Muconolactone delta-isomerase minibinder: mutations at a strand and helix site

P82 on the target is the landmark of this site: a compact, nonpolar proline on a helix, followed by the acidic E83 and D86. Beside it runs a strand, H98 to A104, whose backbone can pair with a strand from a binder. The target is muconolactone delta-isomerase from Pseudonocardiaceae, and the binder is a 70-residue minibinder. Its strand 2 lies along the target's strand, and its helix 1 lies over the helix that carries P82. All structures and binding outcomes here are computed predictions; none has been measured.

Target sequence: MSHHDITSRVPCRSTILGVTVNYLVKATPTGELSTLSAEERDELMAREREVATALIGSGTIAWLWRLPDSGTSVGIWNAESPEALDASLRTLPIFRYHSIEITALAAHPAFPTSLRATAGAA

Starting binder sequence: NRVNVQYNGLGGNIIKLQLKSLEEAEAYLAYAEDLLRRHAAGEETFSDEQVRALREMRRRLRAARDRLRQ

Backbone model:
Amino acid sequence: MSHHDITSRVPCRSTILGVTVNYLVKATPTGELSTLSAEERDELMAREREVATALIGSGTIAWLWRLPDSGTSVGIWNAESPEALDASLRTLPIFRYHSIEITALAAHPAFPTSLRATAGAA
Amino acid sequence: NRVNVQYNGLGGNIIKLQLKSLEEAEAYLAYAEDLLRRHAAGEETFSDEQVRALREMRRRLRAARDRLRQ
């Protein structure tokens, strides 16, 4: 089938359904998180692990790391749009307790084309 | 050439976008505009605070889009 498909970098009104974008997401805890008791934090984190595990299992979160000297997490998220990404992020119980930095990623020319999804390639 | 945008999300937390293209800015702007449209049409319910945050998001994204056009 055609590799010249409609997954181009068309403006949002013309964005083709099914195109997946990789987002670099950094989540840094805010001071609001420290207002929770240890028990509240433990319960929150237990629910967080459940939701994060589901998102990892579905492929919505492809990678997730923690910076070694901070509470900041770094991940690669897959979503079809800013709305889809925001919806996925908001399912996480701890989302509201973090400032969130988001960068859409494009394909790197050194990475083999045969291994890249056609979605989000730029 | 990149433009950074910061706004309060629907949950009140800070969202920071690093936008490197007009296409990215337009996608986020369309999202903010659609949420406001849905609210005005009664299709989505947001608090007054959330509506103010969405209007500010839209304003900041319009400014970012304009900068990326230059």

Each step mutates the parent, meaning the best design so far.

1. Problem: Q18 sits on strand 2 of the binder and A30 on helix 1. What does Q18M/A30E do? Solution: The mutant is a far poorer predicted binder, so the parent stays. Q18 hydrogen-bonds to the target's E101 and packs against T103, while its backbone pairs with I102. M18 keeps the backbone pairing and touches E101 and T103, but has no side-chain hydrogen bond. Position 30 has no steady target contact before or after. These modest changes don't explain so large a drop.

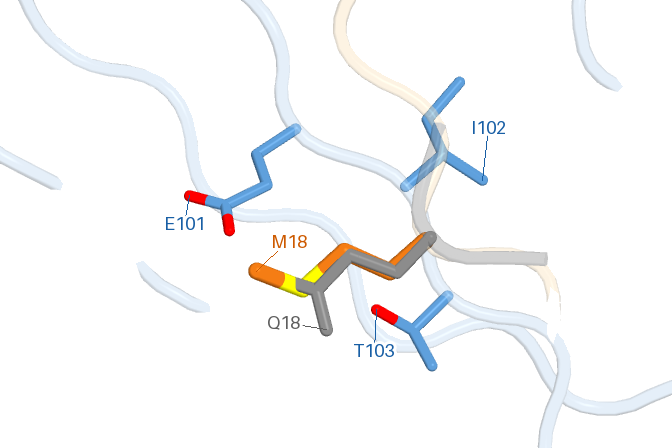
Close-up of Q18M near the target's E101, I102 and T103, with the old side chain gray, the new one orange and the target's residues blue. Each close-up shows one of several predicted models, with close polar atoms joined by dashes; a bond that most other predictions lack is treated as absent in the text.

2. Problem: G11 lies in a binder loop and Y31 on helix 1. Can the parent take G11W/Y31K? Solution: No; this is a far poorer predicted binder, and the model finds no placement it trusts. In the parent, G11 only grazes the target's R96, while Y31 packs against P82, E83 and D86 and hydrogen-bonds to D86. Tryptophan is vastly larger than glycine, so crowding in the loop is one possible reason, though the loss of Y31 could matter as much.

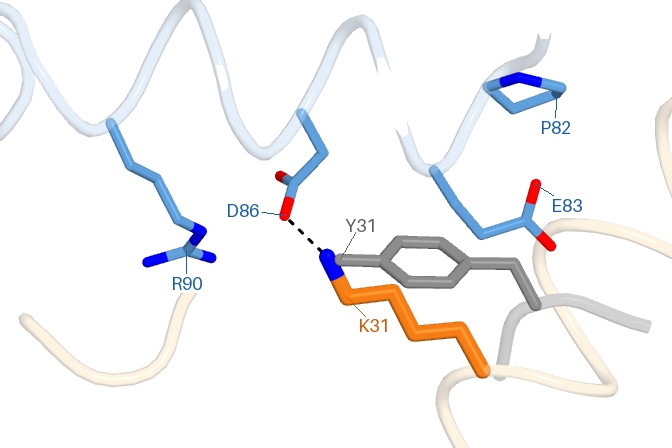
Close-up of Y31K near the target's P82, E83, D86 and R90.

3. Problem: K20 is in a binder loop and E24 is on helix 1. How does K20N/E24Q compare with the parent? Solution: It is a better predicted binder and becomes the new parent, carrying N20 and Q24 forward. K20 has no steady target contact, whereas N20 lightly touches T103 and A104. E24 packs against A104; Q24 does too, and its side chain adds a hydrogen bond to A104's backbone. The extra contacts may help, but the two mutations aren't separated.

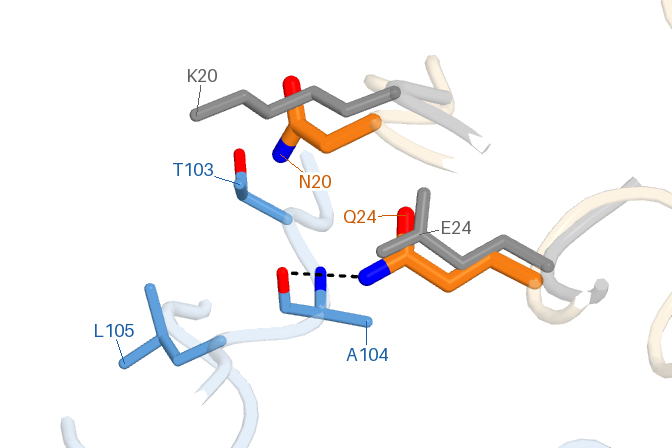
Close-up of E24Q and K20N near the target's T103, A104 and L105.

4. Problem: K16 is on strand 2 and A27 on helix 1. What follows from K16R/A27H? Solution: The pair is a poorer predicted binder, and the parent is kept. R16 repeats what K16 does: backbone hydrogen bonds with the target's I100 and I102, and packing against E101. H27 still packs against P82, as A27 does. The listed contacts therefore don't account for the loss, though histidine's greater size may crowd the helix.

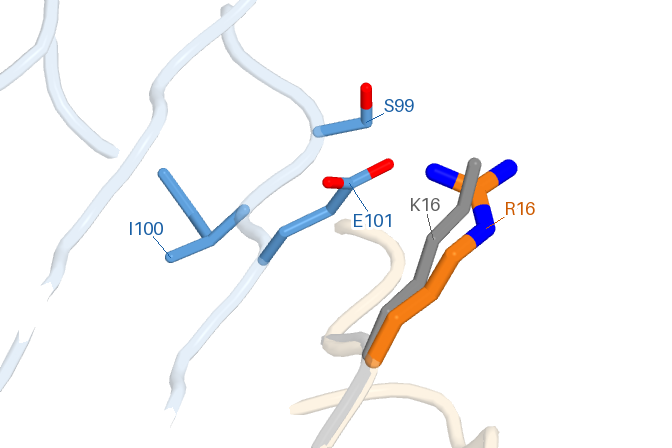
Close-up of K16R near the target's S99, I100 and E101.

5. Problem: N13 and I14 are neighbors on strand 2. Does N13Y/I14V suit the site? Solution: As a predicted binder it is far poorer, and the complex has no reliable modelled position. The parent's N13 side chain hydrogen-bonds to the backbone of the target's F95 and H98 and packs against R96; I14 pairs through its backbone with I100. Tyrosine is much bulkier than asparagine and may not fit the same space. I14V is a milder change, but its share is unknown. The parent remains.

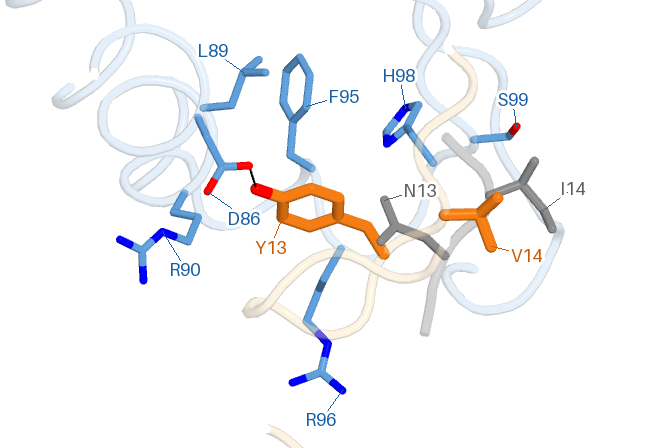
Close-up of N13Y and I14V near the target's D86, L89, R90, F95, R96, H98 and S99.

6. Problem: K16 on strand 2 and Q24 on helix 1 change together. What becomes of K16V/Q24W? Solution: It is about as good a predicted binder as the parent, which is retained. V16 keeps the backbone hydrogen bonds with I100 and I102 and the packing on E101. W24 gives up Q24's hydrogen bond to A104's backbone but packs against the target's V21, Y23, P82 and A104. Elsewhere, the binder's Q18 regains a hydrogen bond to E101. Gains and losses may cancel, but the pair can't show which.

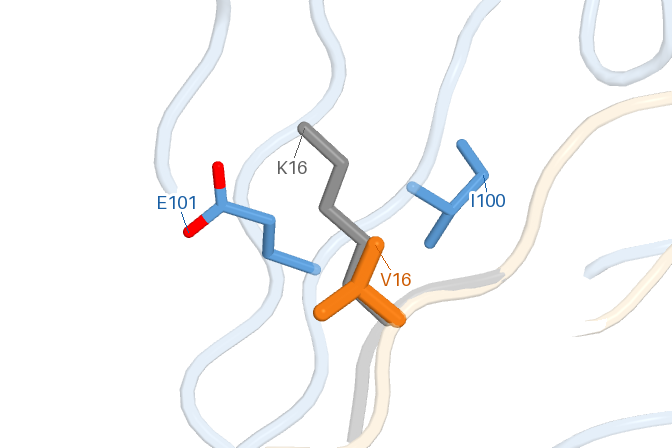
Close-up of K16V near the target's I100 and E101.

7. Problem: L17 is on strand 2 and A27 on helix 1. Is there room for L17Y/A27L? Solution: The predictions suggest not: this is a far poorer predicted binder. Yet Y17 still packs against the target's I102, L27 still packs against P82, and Q18 gains a hydrogen bond to E101. The contact list doesn't reveal the problem. Both new side chains are larger, so strain from added bulk is a reasonable guess. The parent is unchanged.

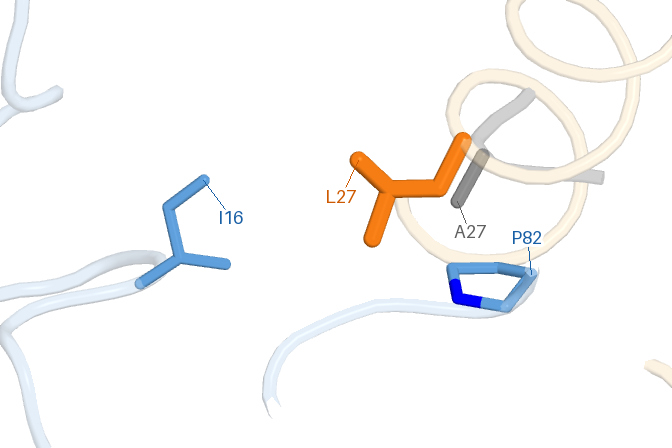
Close-up of A27L near the target's I16 and P82.

8. Problem: N13 is on strand 2 and Y28 on helix 1. Where does N13D/Y28R lead? Solution: To a far poorer predicted binder, in a different pose, so neither mutation is kept. N13's hydrogen bonds to the backbone of F95 and H98 are gone; D13 instead packs against F95 and I100, with its negative charge close to the target's D86. Y28 packs against P82, while R28 packs against P82 and E83 and forms a salt bridge with E83. Repulsion between D13 and D86 may contribute, and the new salt bridge doesn't make up the loss.

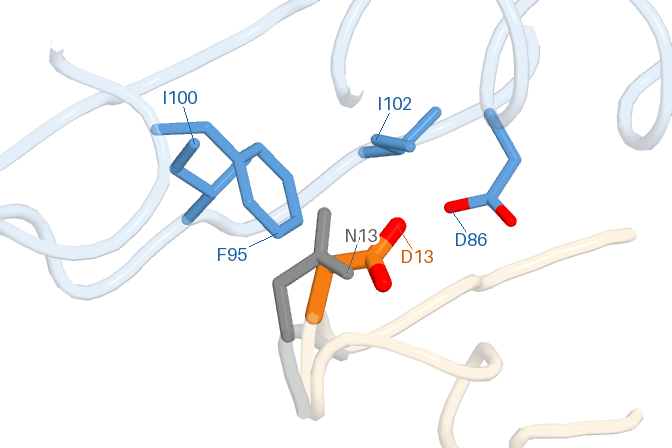
Close-up of N13D near the target's D86, F95, I100 and I102, with the old binder laid onto the new pose.

9. Problem: Q24 and Y28 both sit on helix 1. Would the aliphatic pair Q24L/Y28V serve? Solution: It is a far poorer predicted binder, without a dependable pose, and the parent stands. Q24 hydrogen-bonds to the backbone of the target's A104 and packs there; Y28 packs against P82. Leucine can't make that side-chain hydrogen bond, and valine is small and has no ring. Losing the aromatic surface over P82 may be the costlier change, but the step doesn't isolate it.

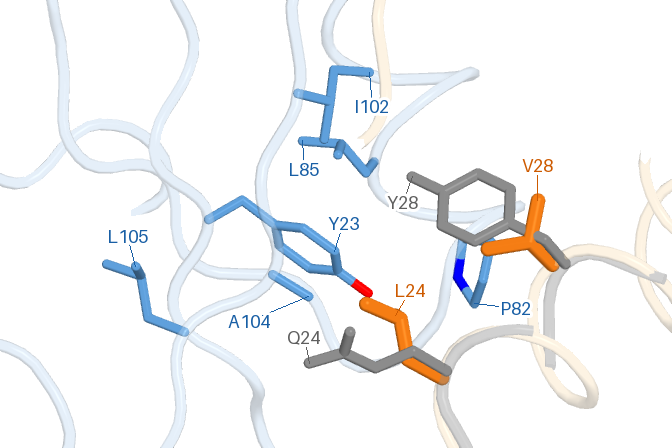
Close-up of Q24L and Y28V near the target's Y23, P82, L85, I102, A104 and L105, with the variant laid onto the earlier design's pose.

10. Problem: N13 is on strand 2 and Y31 on helix 1. What does N13W/Y31G give? Solution: A far poorer predicted binder, with no position the model can vouch for. The parent's N13 hydrogen-bonds to the backbone of F95 and H98 and packs against R96. Its Y31 packs against P82, E83 and D86 and hydrogen-bonds to D86 and R90. Glycine has no side chain to replace any of Y31's contacts, which may explain part of the drop; N13W may explain the rest. The parent carries on.

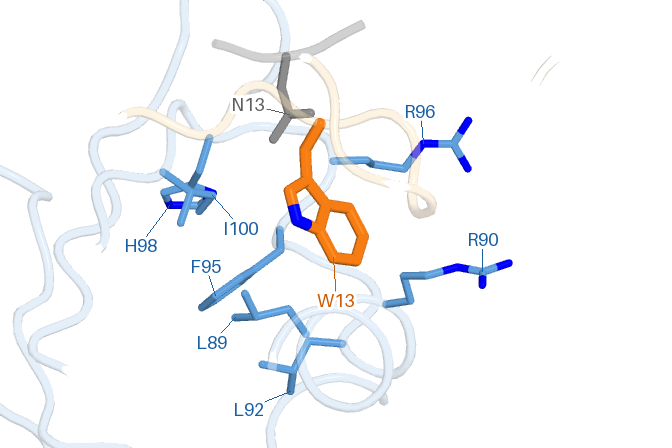
Close-up of N13W near the target's L89, R90, L92, F95, R96, H98 and I100.

11. Problem: L17 is on strand 2 and Y28 on helix 1. How does L17I/Y28L fare? Solution: Badly: it is a far poorer predicted binder, its pose is uncertain, and the parent is kept. L17 packs against the target's I102, and Y28 against P82. Isoleucine is as greasy as leucine but differently shaped. Leucine at 28 stays nonpolar but loses the aromatic ring, a plausible cause that this pair can't confirm.

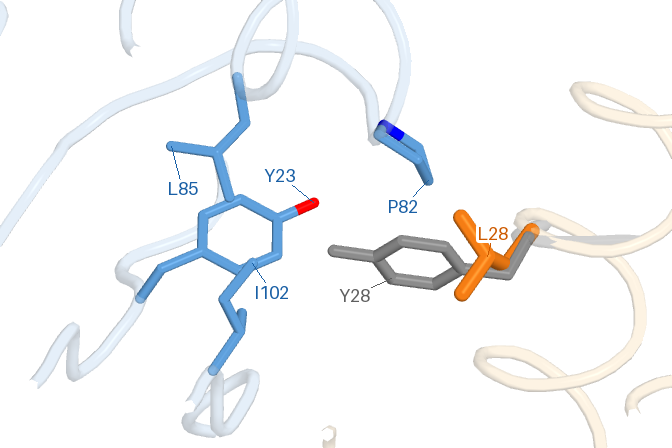
Close-up of Y28L near the target's Y23, P82, L85 and I102, with the variant laid onto the earlier design's pose.

12. Problem: I14 is on strand 2 and Q24 on helix 1. What happens with I14T/Q24E, which returns position 24 to its starting residue? Solution: The result is a better predicted binder, and T14 and E24 join the parent. T14 keeps the backbone hydrogen bond with the target's I100. E24 still packs against A104 but lacks Q24's hydrogen bond to that residue's backbone. Since no contact is gained, the contacts don't explain the improvement.

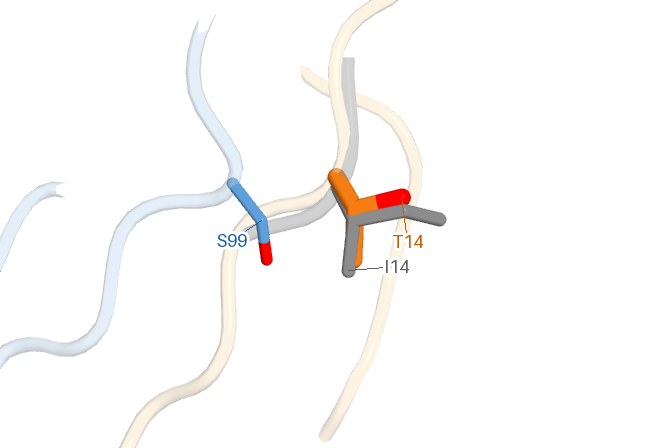
Close-up of I14T near the target's S99.

13. Problem: R2 is in a loop near the start of the binder and Y28 is on helix 1. Does R2P/Y28W change the prediction? Solution: Yes, this is a better predicted binder, and P2 and W28 are carried forward. Position 2 has no steady target contact either way. Y28 packs against P82 alone, while W28 reaches P82, L85 and I102. Tryptophan's larger aromatic surface suits this nonpolar patch and may account for the gain, though R2P could also play a part.

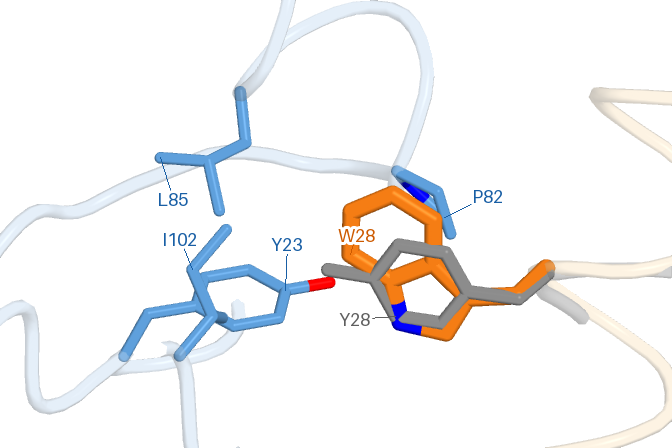
Close-up of Y28W near the target's Y23, P82, L85 and I102.

14. Problem: T14 is on strand 2 and W28 on helix 1. What is the effect of T14I/W28R? Solution: It is a poorer predicted binder, so T14 and W28 stay. I14 keeps the backbone hydrogen bond with I100. R28 packs against P82 but loses W28's contacts with L85 and I102, and the binder's L10 no longer packs against the target's R90. A charged arginine is a weak substitute for a broad aromatic ring here, which may be the reason.

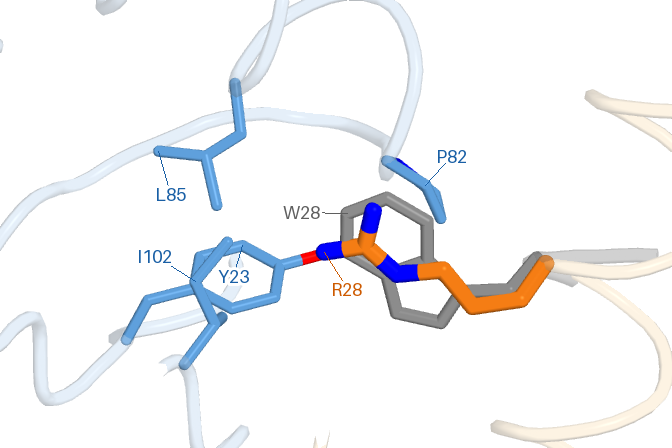
Close-up of W28R near the target's Y23, P82, L85 and I102.

15. Problem: Q18 is on strand 2 and W28 on helix 1. Can Q18E/W28I hold the interface? Solution: Apparently not; it is a far poorer predicted binder and no convincing pose emerges. In the parent, Q18 pairs through its backbone with I102 and packs against T103, while W28 packs against P82, L85 and I102. Glutamate puts a negative charge near the target's E101, which may repel it, and isoleucine lacks the aromatic ring. The parent is unaltered.

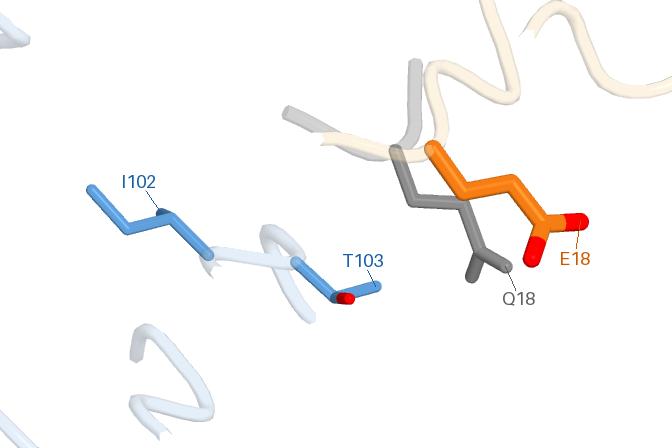
Close-up of Q18E near the target's I102 and T103, with the variant laid onto the earlier design's pose.

16. Problem: N13 is on strand 2 and A27 on helix 1. What comes of N13L/A27I? Solution: A far poorer predicted binder, again with an unreliable pose, and the parent holds. N13 hydrogen-bonds to the backbone of F95 and H98 and packs against R96; A27 packs against P82. Leucine is close to asparagine in size but can't make side-chain hydrogen bonds, a likely part of the loss. The bulkier I27 may add to it.

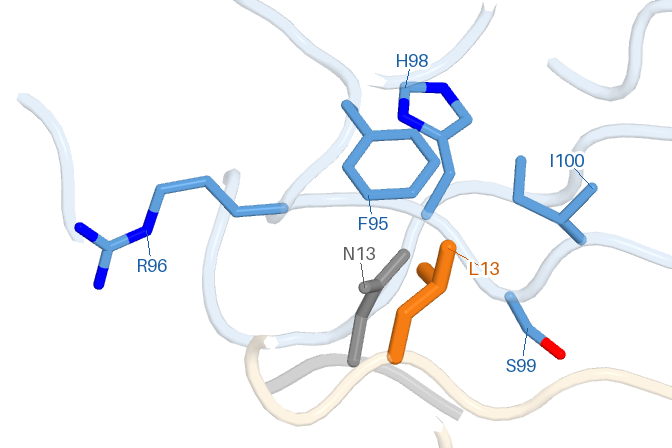
Close-up of N13L near the target's F95, R96, H98, S99 and I100.

17. Problem: T14 is on strand 2 and W28 on helix 1. How does T14D/W28M turn out? Solution: It is a far poorer predicted binder, the pose shifts, and the parent is retained. D14 keeps the backbone hydrogen bond with I100. M28 packs against P82, E83 and D86 instead of P82, L85 and I102. In the shifted pose, the binder's A27 and Y31 lose P82 and E24 trades A104 for P82, while I15 gains F95 and L17 gains P82. Methionine has no aromatic ring to cover the patch as tryptophan does, one possible reason.

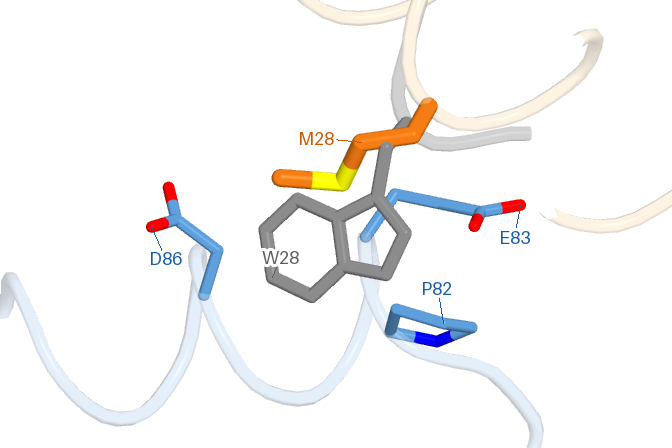
Close-up of W28M near the target's P82, E83 and D86, with the old binder laid onto the new pose.

The best design is therefore the parent from step 13. It differs from the start by R2P, I14T, K20N and Y28W, has its original E24, and is a far better predicted binder than the starting design.

Final binder sequence: NPVNVQYNGLGGNTIKLQLNSLEEAEAWLAYAEDLLRRHAAGEETFSDEQVRALREMRRRLRAARDRLRQ

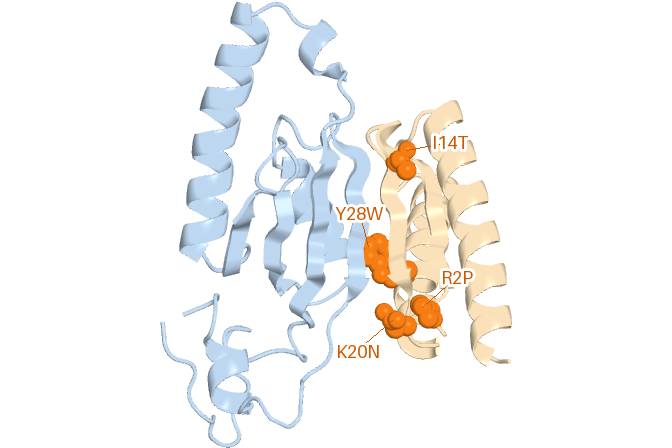
The whole final complex, with the target pale blue, the binder pale orange and the side chains that differ from the start shown as orange spheres.

What this target wants from a binder, as the predictions favor it, is a paired strand plus a helix with an aromatic residue over P82. At position 28, tryptophan does best and tyrosine next; arginine, valine, leucine, isoleucine and methionine all come in poorer pairs. At 13, asparagine is favored for its side-chain hydrogen bonds to the backbone of F95 and H98, and tyrosine, aspartate, tryptophan and leucine all accompany large drops. Position 27 seems to want small alanine beside P82, and 31 a tyrosine that can both pack and hydrogen-bond near D86. Leucine at 17 and glutamine at 18 are also best left alone. Threonine is favored at 14, for reasons the contacts don't show. Position 16 may be more forgiving, since its backbone does the pairing, and 24 accepts glutamate or glutamine, but leucine there accompanies a large drop. R38, which forms a salt bridge with E83, is untested. Avoid bulk at 27, lost hydrogen bonding at 13 and lost aromatic surface at 28 or 31. Every mutation here was made in a pair, so these single-position lessons remain tentative.